How does an antibody cover a patch of small hydrophobic side chains while also satisfying the charges and exposed backbone around it? That is the problem posed by this site on the ribosomal processing cysteine protease Prp from Paenibacillaceae, where a helix, a loop and a strand place valines and alanines beside glutamates and a lysine.

Target sequence: MVKITIVRDDKSNRIVSFAIEGHANYAKHGEDIVCAGVSAVSVGTVNAIEALAGVELPVKMKNGWLSSRIPSAADADTDAKIQLLLESMIVSLDTIAQSYGDHVRLHDQNLKER

Starting antibody Fv: VH: DVQLQESGPSLVKPSQTLSLTCSVTGDSDDVRRASWIRKFPGNRLEYMGYVILFEGAYYNPSLKSRISITRDTSKNQYYLDLNSVTTEDTATYYCANFNLRYWGQGTLVTVSA VL: DIVLTQSPATLSVTPGNSVSLSCRASQSGSYRLHWYQQKSHESPRLLIKAASTRLSGIPSRFSGSGSGTDFTLSINSVETEDFGMYFCQQRVYFTRTFGGGTKLEIK

Computed backbone of the complex, before any changes:
């Protein structure tokens, strides 16, 4: 079971952190594909934010855990790019969760868990 | 904040591999990402490459056949290997963070017979 | 790919006078241009990011301007500590290009 948690600011609805945790040593019966997909989307988004918005996100990774606290950007244009890329990540992860709901659970106050 | 330091040989013979290490220390246990840059005699700077969050690196196309950048996350160390060096690879080699705000002190590498 | 052309290659100035350093990019767009200073025997220091944003701790006599393909670093009332090399740098994705540099030296 992969668990994805999105934390937002109550007032602005801005994404302030995300965390992804899964079981270590993937099972070979579909969870390998799901974990690969979640990793590709999440790590790819961190790298995309670096490449496109020019911001290095702080990232913690260990024991099947990936998390990032999203810093405030100095200017609104940069912050908008970061937030759009993170919203894109959430849509992509939700797409995986809709197809593999027995293996992925996503918690985001903007999206009701189905 | 972040501190970077280069280490390795100061003299390498032509056709050998130049191998350098970047050691990174800081206030946080965040996963570090590092760049390699070199300055030639005559003060030209060349960006060599960057290790990304996932396993892999982006390389300057002019170096792609000769360069390898790797890391050991447990040691917070980043490695540059440049194969088949010539005297034209004589330069001061720097490591730096992603946005090139924090730089090491640099290490001069001379390629000479 | 991006080419950054800096001019002049060398700029001689008497301390107290003001100077402007030019950087031209071969491609226009939403690229972010950065300016670095490198003094003798030191590592490069980031002065200006995103064409015009001065970093904390950088003296106010430094300012950046420009957009599109033409960018300028201005130093008002040059001080003796300002002599050295100045580089512009532009990023697209993970690729970075430095200009050839301008040497600022005492007249």
């Amino acid at each position: 079971m992969v668990k994805i948690t999105i934390v937002r600011d109550d007032k602005s609805n801005r994404i302030v952190s995300f965390a992804i945790e899964g079981h270590a040593n993937y099972a070979k019966h579909g969870e390998d594909i799901v974990c690969a997909g979640v990793s590709a989307v999440s790590v790819g988004t961190v790298n995309a934010i670096e490449a496109l918005a020019g911001v290095e996100l702080p990232v913690k990774m260990k024991n099947g855990w990936l998390s990032s606290r999203i810093p405030s950007a100095a200017d609104a244009d940069t912050d908008a790019k970061i937030q759009l890329l993170l919203e894109s990540m959430i849509v992509s992860l939700d797409t995986i969760a809709q197809s593999y709901g027995d293996h992925v659970r996503l918690h985001d106050q903007n999206l009701k868990e189905r | 904040d972040v501190q970077l330091q280069e280490s390795g040989p100061s003299l390498v013979k032509p056709s050998q591999t130049l191998s350098l290490t970047c050691s990174v220390t800081g206030d946080s246990d965040d996963v570090r990402r590092a760049s390699w840059i070199r300055k030639f005699p005559g003060n030209r700077l060349e960006y060599m490459g960057y290790v990304i969050l996932f396993e892999g690196a982006y390389y300057n196309p002019s170096l792609k056949s000769r360069i390898s950048i790797t890391r050991d996350t447990s040691k917070n160390q980043y490695y540059l290997d440049l194969n088949s060096v010539t005297t034209e690879d004589t330069a001061t080699y720097y490591c730096a963070n992603f946005n090139l705000r924090y730089w090491g002190q640099g290490t001069l590498v001379t390629v000479s017979a | 790919d991006i080419v950054l052309t800096q001019s002049p290659a060398t700029l001689s100035v008497t301390p107290g006078n003001s100077v402007s350093l030019s950087c031209r990019a071969s491609q226009s767009g939403s690229y972010r241009l950065h300016w670095y200073q490198q003094k003798s025997h030191e590592s490069p220091r980031l002065l200006i990011k995103a064409a015009s944003t001065r970093l904390s701790g950088i003296p106010s006599r430094f300012s950046g301007s420009g957009s599109g393909t033409d960018f300028t670093l201005s130093i008002n009332s040059v001080e003796t500590e300002d002599f050295g090399m100045y580089f512009c740098q532009q990023r697209v994705y993970f690729t970075r290009t430095f200009g050839g540099g301008t040497k600022l030296e005492i007249k």

All structures and outcomes here are computed predictions, with no measurement of binding behind them. Antibody residues are labelled heavy or light and numbered sequentially along each chain. Each mutant is built on, and compared with, the best design so far, called the working design.

## Mutant 1

Heavy p.Asp30Ile replaces an aspartate that rests against target Pro58 and forms a salt bridge with target Lys60. Heavy p.Asn99Ser and light p.Arg32Asn change residues with little or no target contact.

The mutant ranks far lower than the start. Heavy Ile30 finds no steady partner and the antibody shifts. Although light Asn32 gains a hydrogen bond to the target Ala53 backbone, those from heavy Val31 to target Val59 and heavy Tyr50 to target Glu50 disappear. The aspartate may help hold the original alignment.

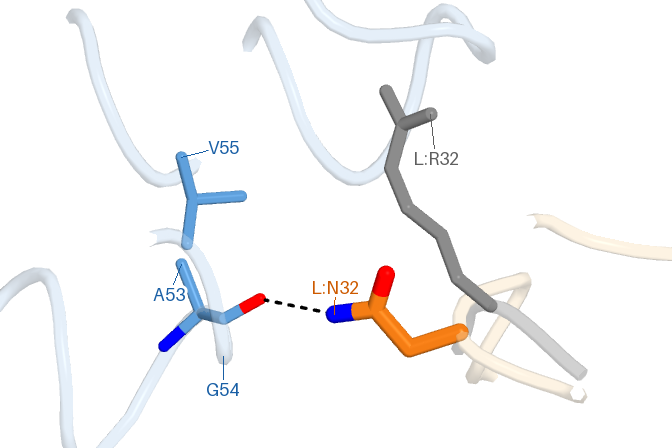
Light p.Arg32Asn is overlaid on the new pose, with the old side chain gray, the new one orange, and target Ala53, Gly54 and Val55 blue. Dashes in these pictures mark polar contacts in a single prediction; some don't hold up in repeat predictions, and the text doesn't count them.

## Mutant 2

Heavy p.Arg33Glu reverses a charge that pairs with target Glu50 and Glu56, and heavy p.Tyr50Phe removes a hydroxyl bonded to target Glu50. Light p.Arg32Lys alters a peripheral residue.

Predicted binding is sharply reduced, and no reliable pose emerges. A carboxylate facing two glutamates probably turns attraction into repulsion.

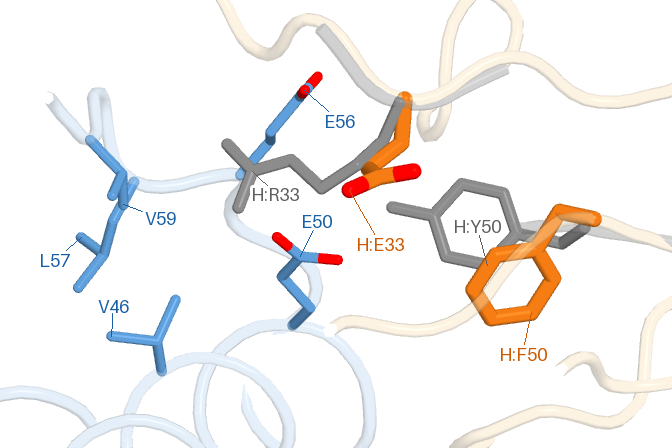
Heavy p.Arg33Glu and p.Tyr50Phe are overlaid on the earlier pose beside target Glu50 and Glu56.

## Mutant 3

Heavy p.Leu53Pro changes a residue nestled against target Val43, Val46, Val59 and Met61, its backbone bonded to target Asn47. Heavy p.Phe98Gly removes a ring lying across target Glu50, Gly54 and Glu56, light p.Tyr93Leu replaces another on target Ala51 and Leu52, and heavy p.Tyr50Phe recurs.

This combination scores far below the working design and cannot be placed with confidence. It plausibly strips away too much packing, though no single substitution can be blamed.

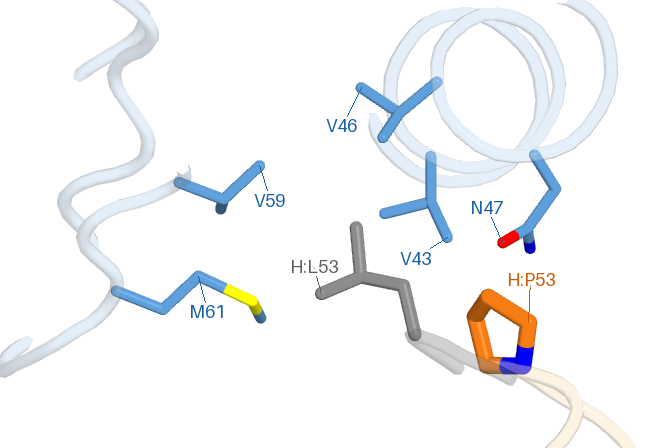
Heavy p.Leu53Pro is overlaid on the earlier pose near target Val43, Val46, Val59 and Met61.

## Mutant 4

Heavy p.Phe54Gly removes a ring that leans on target Val43. Heavy p.Asn99Ser and light p.Tyr31Asn affect residues without steady target contacts.

The mutant ranks higher, and all three substitutions enter the working design. Heavy Gly54 only grazes target Val43, but heavy Ile52 now settles against target Asn47. Glycine may let the loop fit the helix more comfortably, although its contribution cannot be separated from the other two.

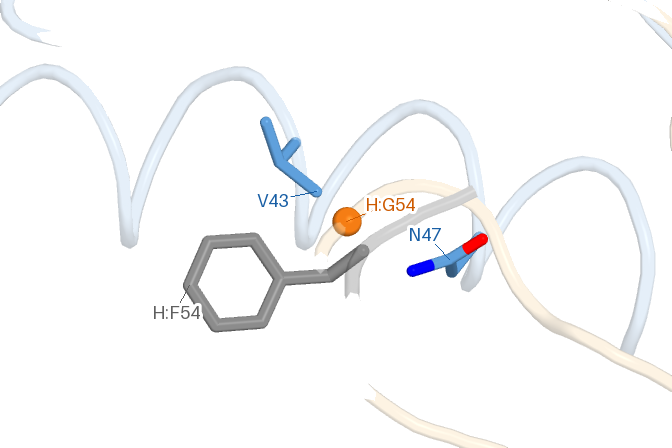
Heavy p.Phe54Gly is shown with target Val43 and Asn47.

## Mutant 5

Heavy p.Ile52Asn makes the contact with target Asn47 polar, heavy p.Leu53Phe enlarges the residue on the target's valine patch, and light p.Tyr93Arg puts a charge where a ring covers target Ala51 and Leu52.

The mutant is predicted to bind much worse, and its placement is uncertain. Crowding the patch and offering a charge to nonpolar residues are both plausible costs.

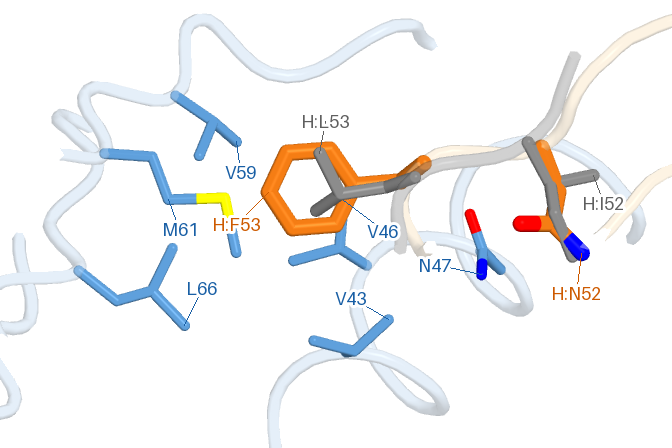
Heavy p.Leu53Phe and p.Ile52Asn appear beside target Val43, Val46, Asn47 and Met61.

## Mutant 6

Heavy p.Asp29Glu lengthens a partner of target Lys60, while heavy p.Arg33Tyr replaces the partner of target Glu50 and Glu56. Heavy p.Leu53Phe and light p.Tyr93Leu revisit the hydrophobic contacts.

Together they are predicted to diminish binding greatly. There is no trustworthy pose to inspect, but tyrosine's inability to form the arginine's salt bridges is a likely factor.

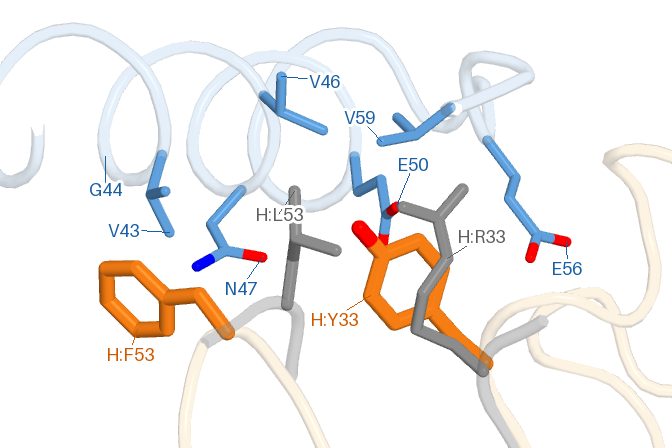
Heavy p.Arg33Tyr and p.Leu53Phe are overlaid on the earlier pose near target Val43, Glu50 and Glu56.

## Mutant 7

Heavy p.Arg32Gln changes a residue that brushes target Glu56, and heavy p.Leu53Ile reshapes the contact with the valine patch. Heavy p.Phe98Gln removes the ring over target Glu50, Gly54 and Glu56, and light p.Phe94Pro the ring over target Asn47 and Ala51.

The mutant ranks lower. In a shifted pose, heavy Gln32 hydrogen-bonds to the target Met61 backbone and heavy Gln98 to target Glu56. However, heavy Ile53 reaches only target Val43 and Val59, light Pro94 loses steady contact, and heavy Asp30 and Val31 lose their bonds to the target strand. The new interactions apparently do not repay these losses.

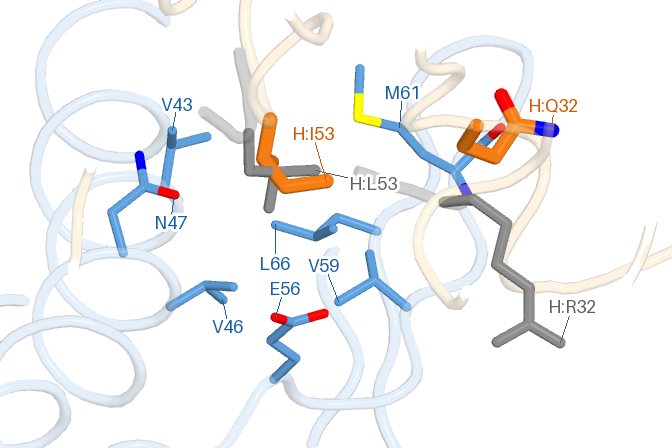
Heavy p.Leu53Ile and p.Arg32Gln are drawn with target Val43, Glu56, Val59 and Met61.

## Mutant 8

Heavy p.Asp30Ser neutralizes a partner of target Lys60, while heavy p.Leu53Phe and p.Gly54Tyr enlarge neighbours facing target Val43. Light p.Arg91Pro removes a hydrogen-bond donor to the target Ala51 backbone.

The result scores far below the working design, with no dependable pose. Adjacent rings may crowd the helix just as polar attachments are lost elsewhere.

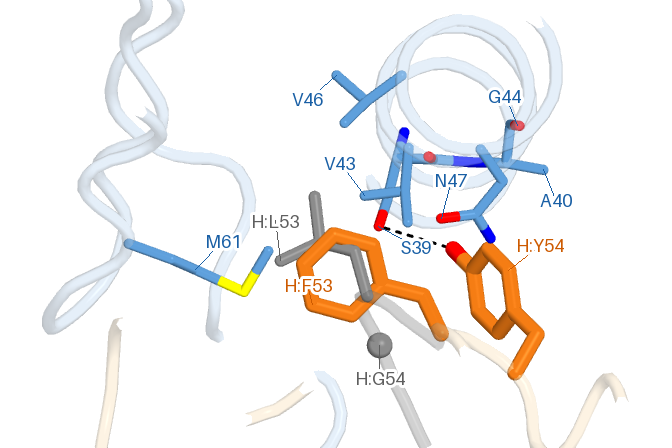
Heavy p.Leu53Phe and p.Gly54Tyr are shown near target Ala40, Val43 and Asn47.

## Mutant 9

Heavy p.Arg33Thr shortens the residue bridging target Glu50 and Glu56. Heavy p.Ile52Thr changes the contact with target Asn47, and light p.Tyr93His that with target Ala51 and Leu52.

Predicted binding is greatly reduced, and the antibody's position is unresolved. Threonine probably lacks both the reach and the charge to engage the glutamates.

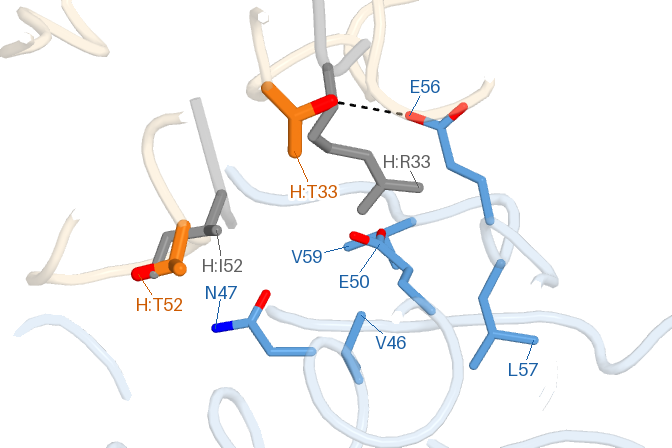
Heavy p.Arg33Thr and p.Ile52Thr appear with target Asn47, Glu50 and Glu56.

## Mutant 10

Heavy p.Arg33Phe removes the charge facing both target glutamates, while heavy p.Tyr50Lys adds one at a position bonded to target Glu50. Heavy p.Arg32Asn alters a glancing contact with target Glu56.

This mutant ranks far lower. Heavy Lys50 does form a salt bridge with target Glu50, but heavy Phe33 merely skims target Glu56 and heavy Asn32 has no steady partner. A nearby charge seems a poor replacement for an arginine that engages both glutamates and the target Leu57 backbone.

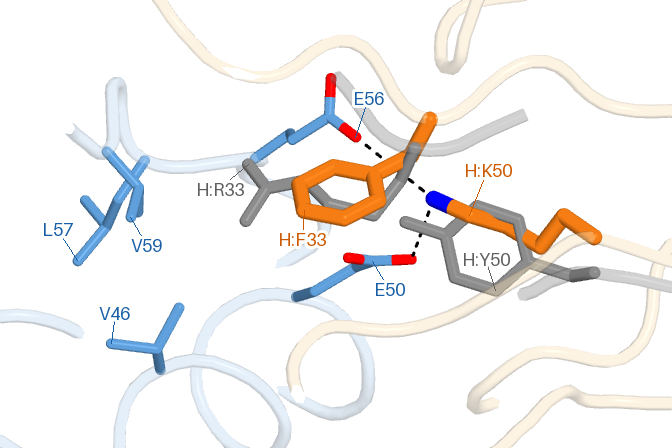
Heavy p.Arg33Phe and p.Tyr50Lys are drawn beside target Glu50, Glu56 and Leu57.

## Mutant 11

Heavy p.Tyr50Trp replaces a hydrogen-bond partner of target Glu50. Light p.Arg91Lys changes the donor to the target Ala51 backbone, and light p.Tyr93Trp enlarges the ring on target Ala51 and Leu52.

The mutant is predicted to bind far worse and has no well-defined pose. Each substitution keeps its chemical class, suggesting that size and hydrogen-bond geometry also matter.

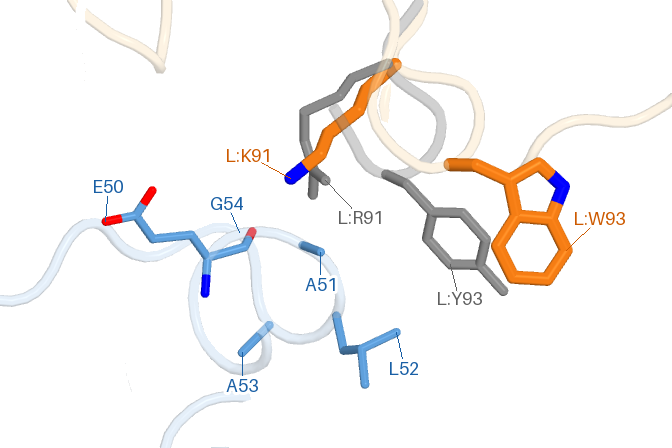
Light p.Tyr93Trp and p.Arg91Lys are overlaid on the earlier pose beside target Ala51 and Leu52.

## Mutant 12

Heavy p.Arg33Tyr and p.Tyr50Arg swap two side chains bonded to target Glu50. Heavy p.Leu53Thr shrinks the residue on the valine patch, and light p.Phe94Ala the one on target Asn47 and Ala51.

These substitutions are predicted to diminish binding severely. Without a credible pose, the swap's effect is unclear, and lost hydrophobic surface could matter just as much.

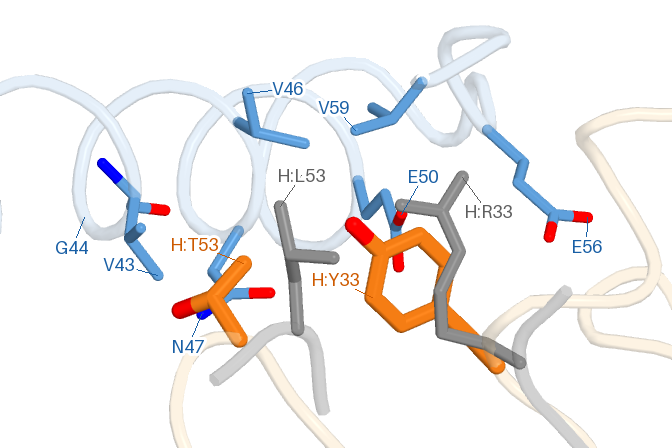
Heavy p.Leu53Thr and p.Arg33Tyr are overlaid on the earlier pose near target Val46, Glu50 and Glu56.

## Mutant 13

Heavy p.Asp29Ala and p.Asp30Leu remove both carboxylates paired with target Lys60. Heavy p.Leu53Ile moves the branch point of the side chain on the valine patch.

The mutant scores far below the working design and cannot be positioned reliably. Leaving the lysine unpaired may compound the reduced packing seen with isoleucine in mutant 7.

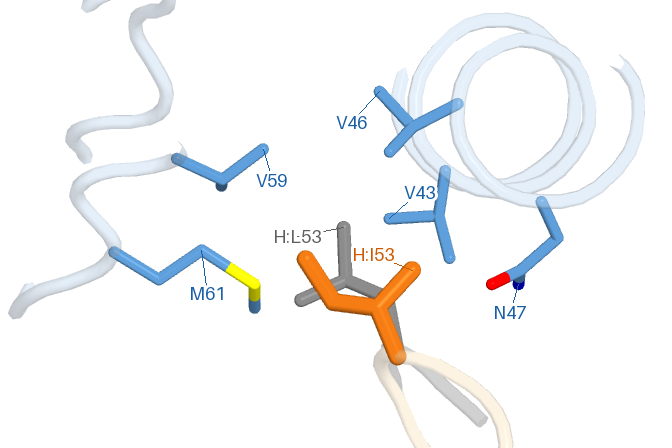
Heavy p.Leu53Ile is shown with target Val43, Val46, Val59 and Met61.

## Mutant 14

Heavy p.Val31Tyr enlarges a residue that touches target Met61 and pairs backbones with target Val59. Heavy p.Ile52Leu alters the contact with target Asn47, light p.Arg91Lys the bond to target Ala51, and light p.Phe94Tyr the ring covering both.

Predicted binding is reduced. Heavy Tyr31 keeps its backbone bond, and light Lys91 bonds to the backbone of target Glu50 and Ala51. Light Tyr94, however, no longer covers target Asn47, and heavy Tyr50 loses its bond to target Glu50. Those losses may outweigh the gains.

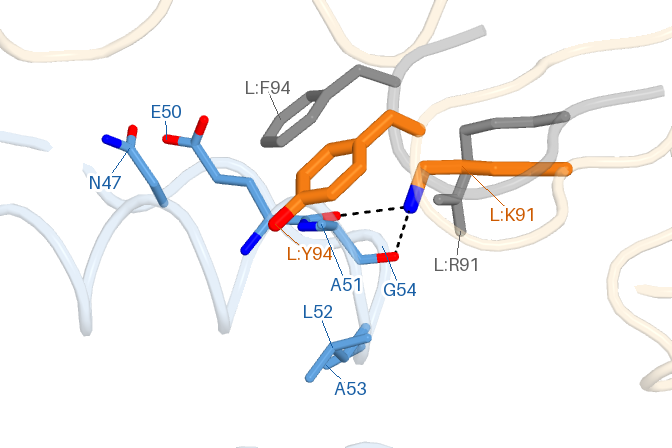
Light p.Arg91Lys and p.Phe94Tyr appear near target Asn47, Glu50 and Ala51.

## Mutant 15

Heavy p.Asp30Phe replaces the contact with target Pro58 and Lys60, and heavy p.Arg33Asn the bridge between the target glutamates. Heavy p.Arg32His and light p.Ala51Val change residues with faint or no steady contact.

The combination ranks far lower, leaving the pose in doubt. Removing salt bridges to both acidic and basic target residues is the likeliest cause.

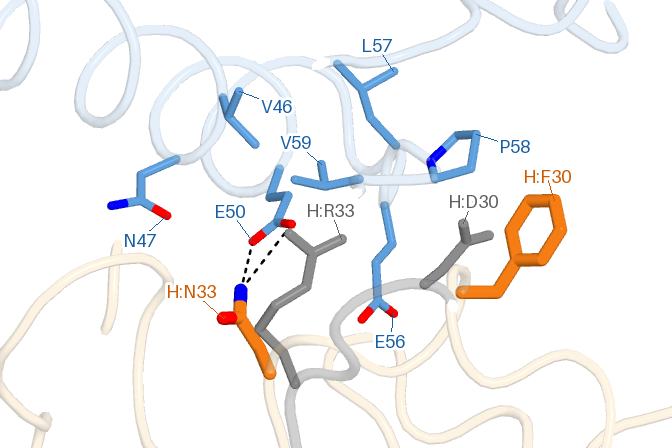
Heavy p.Arg33Asn and p.Asp30Phe are drawn with target Glu50, Glu56 and Pro58.

## Mutant 16

Light p.Arg91Lys again changes the donor to target Ala51, now with light p.Phe94Leu at the contact with target Asn47 and Ala51. Heavy p.Arg32Asn alters a residue skirting target Glu56.

This mutant is predicted to bind much worse, with no convincing placement. The target helix may favor arginine's broad donor group and a flat ring, though neither is tested alone.

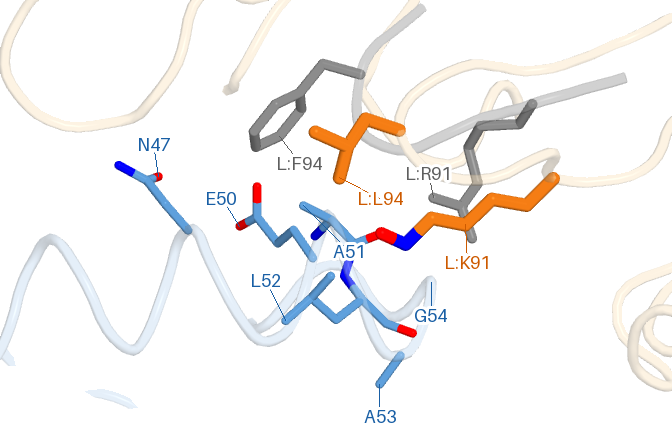
Light p.Arg91Lys and p.Phe94Leu are shown beside target Asn47, Glu50 and Ala51.

## Mutant 17

Heavy p.Asp29Gln neutralizes a partner of target Lys60, heavy p.Tyr50His shortens a partner of target Glu50, and heavy p.Leu53Ala trims the residue on the valine patch.

Predicted binding is strongly reduced, and the arrangement of the complex is uncertain. A lone methyl group probably leaves the patch poorly covered, and the polar changes may add to the cost.

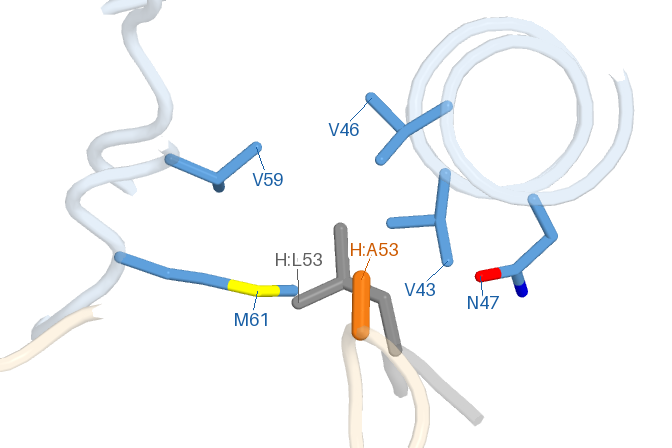
Heavy p.Leu53Ala appears with target Val43, Val46, Val59 and Met61.

## Mutant 18

Heavy p.Ile52Pro changes the residue against target Asn47, and light p.Arg32Asn removes a positive charge near target Lys81. Heavy p.Glu55Ala and light p.Leu33Phe affect residues without steady target contacts.

The mutant scores above the working design, and all four substitutions are kept. Heavy Pro52 lightly touches target Asn47 and Glu50, heavy Ala55 grazes target Asn47, and neither new light residue makes steady contact. These contacts do not explain the gain. Loop stiffening or reduced charge repulsion might, although light p.Arg32Asn also appears in mutant 1 and so guarantees no improvement.

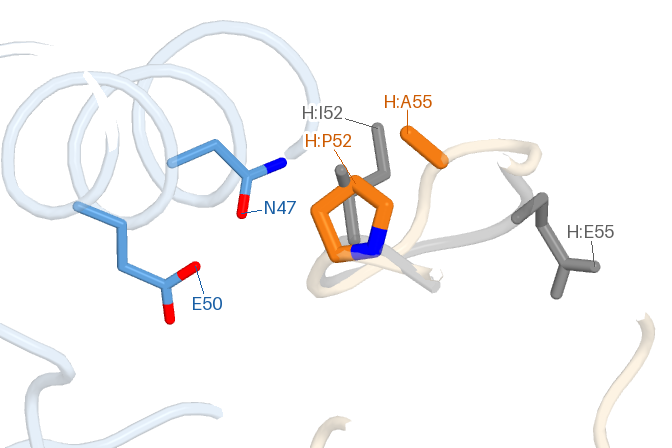
Heavy p.Ile52Pro and p.Glu55Ala are drawn beside target Asn47 and Glu50.

## What the site asks of a binder

Mutant 18 is the overall best and ranks far higher than the start, with an interface predicted at moderate confidence. It carries heavy p.Ile52Pro, p.Phe54Gly, p.Glu55Ala and p.Asn99Ser, plus light p.Tyr31Asn, p.Arg32Asn and p.Leu33Phe.

Final sequence: VH: DVQLQESGPSLVKPSQTLSLTCSVTGDSDDVRRASWIRKFPGNRLEYMGYVPLGAGAYYNPSLKSRISITRDTSKNQYYLDLNSVTTEDTATYYCANFSLRYWGQGTLVTVSA VL: DIVLTQSPATLSVTPGNSVSLSCRASQSGSNNFHWYQQKSHESPRLLIKAASTRLSGIPSRFSGSGSGTDFTLSINSVETEDFGMYFCQQRVYFTRTFGGGTKLEIK

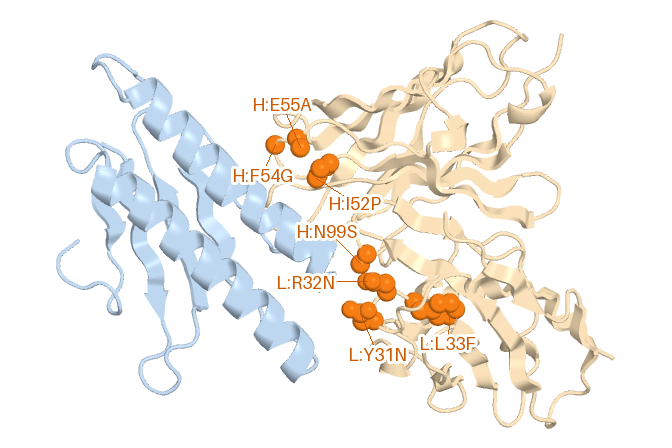
The whole final complex shows the target in pale blue, the antibody in pale orange, and side chains changed from the start as orange spheres.

The predictions favor heavy Arg33 bridging target Glu50 and Glu56, supported by the hydroxyl of heavy Tyr50 and the ring of heavy Phe98. On the valine patch they favor heavy Leu53 over larger, smaller or differently branched residues. Along the strand, heavy Asp29 pairs with target Lys60, heavy Asp30 rests on target Pro58, and heavy Val31 bonds to the target Val59 backbone. Around target Ala51, the preferred arrangement is a hydrogen bond from light Arg91 with aromatic cover from light Tyr93 and Phe94.

Because every mutant combines substitutions, these preferences remain inferences. The predictions argue against removing the salt bridges or reshaping the central packing residues, even conservatively. They favor keeping that core and adjusting its surroundings, with compact residues such as heavy Pro52, Gly54 and Ala55 around the leucine.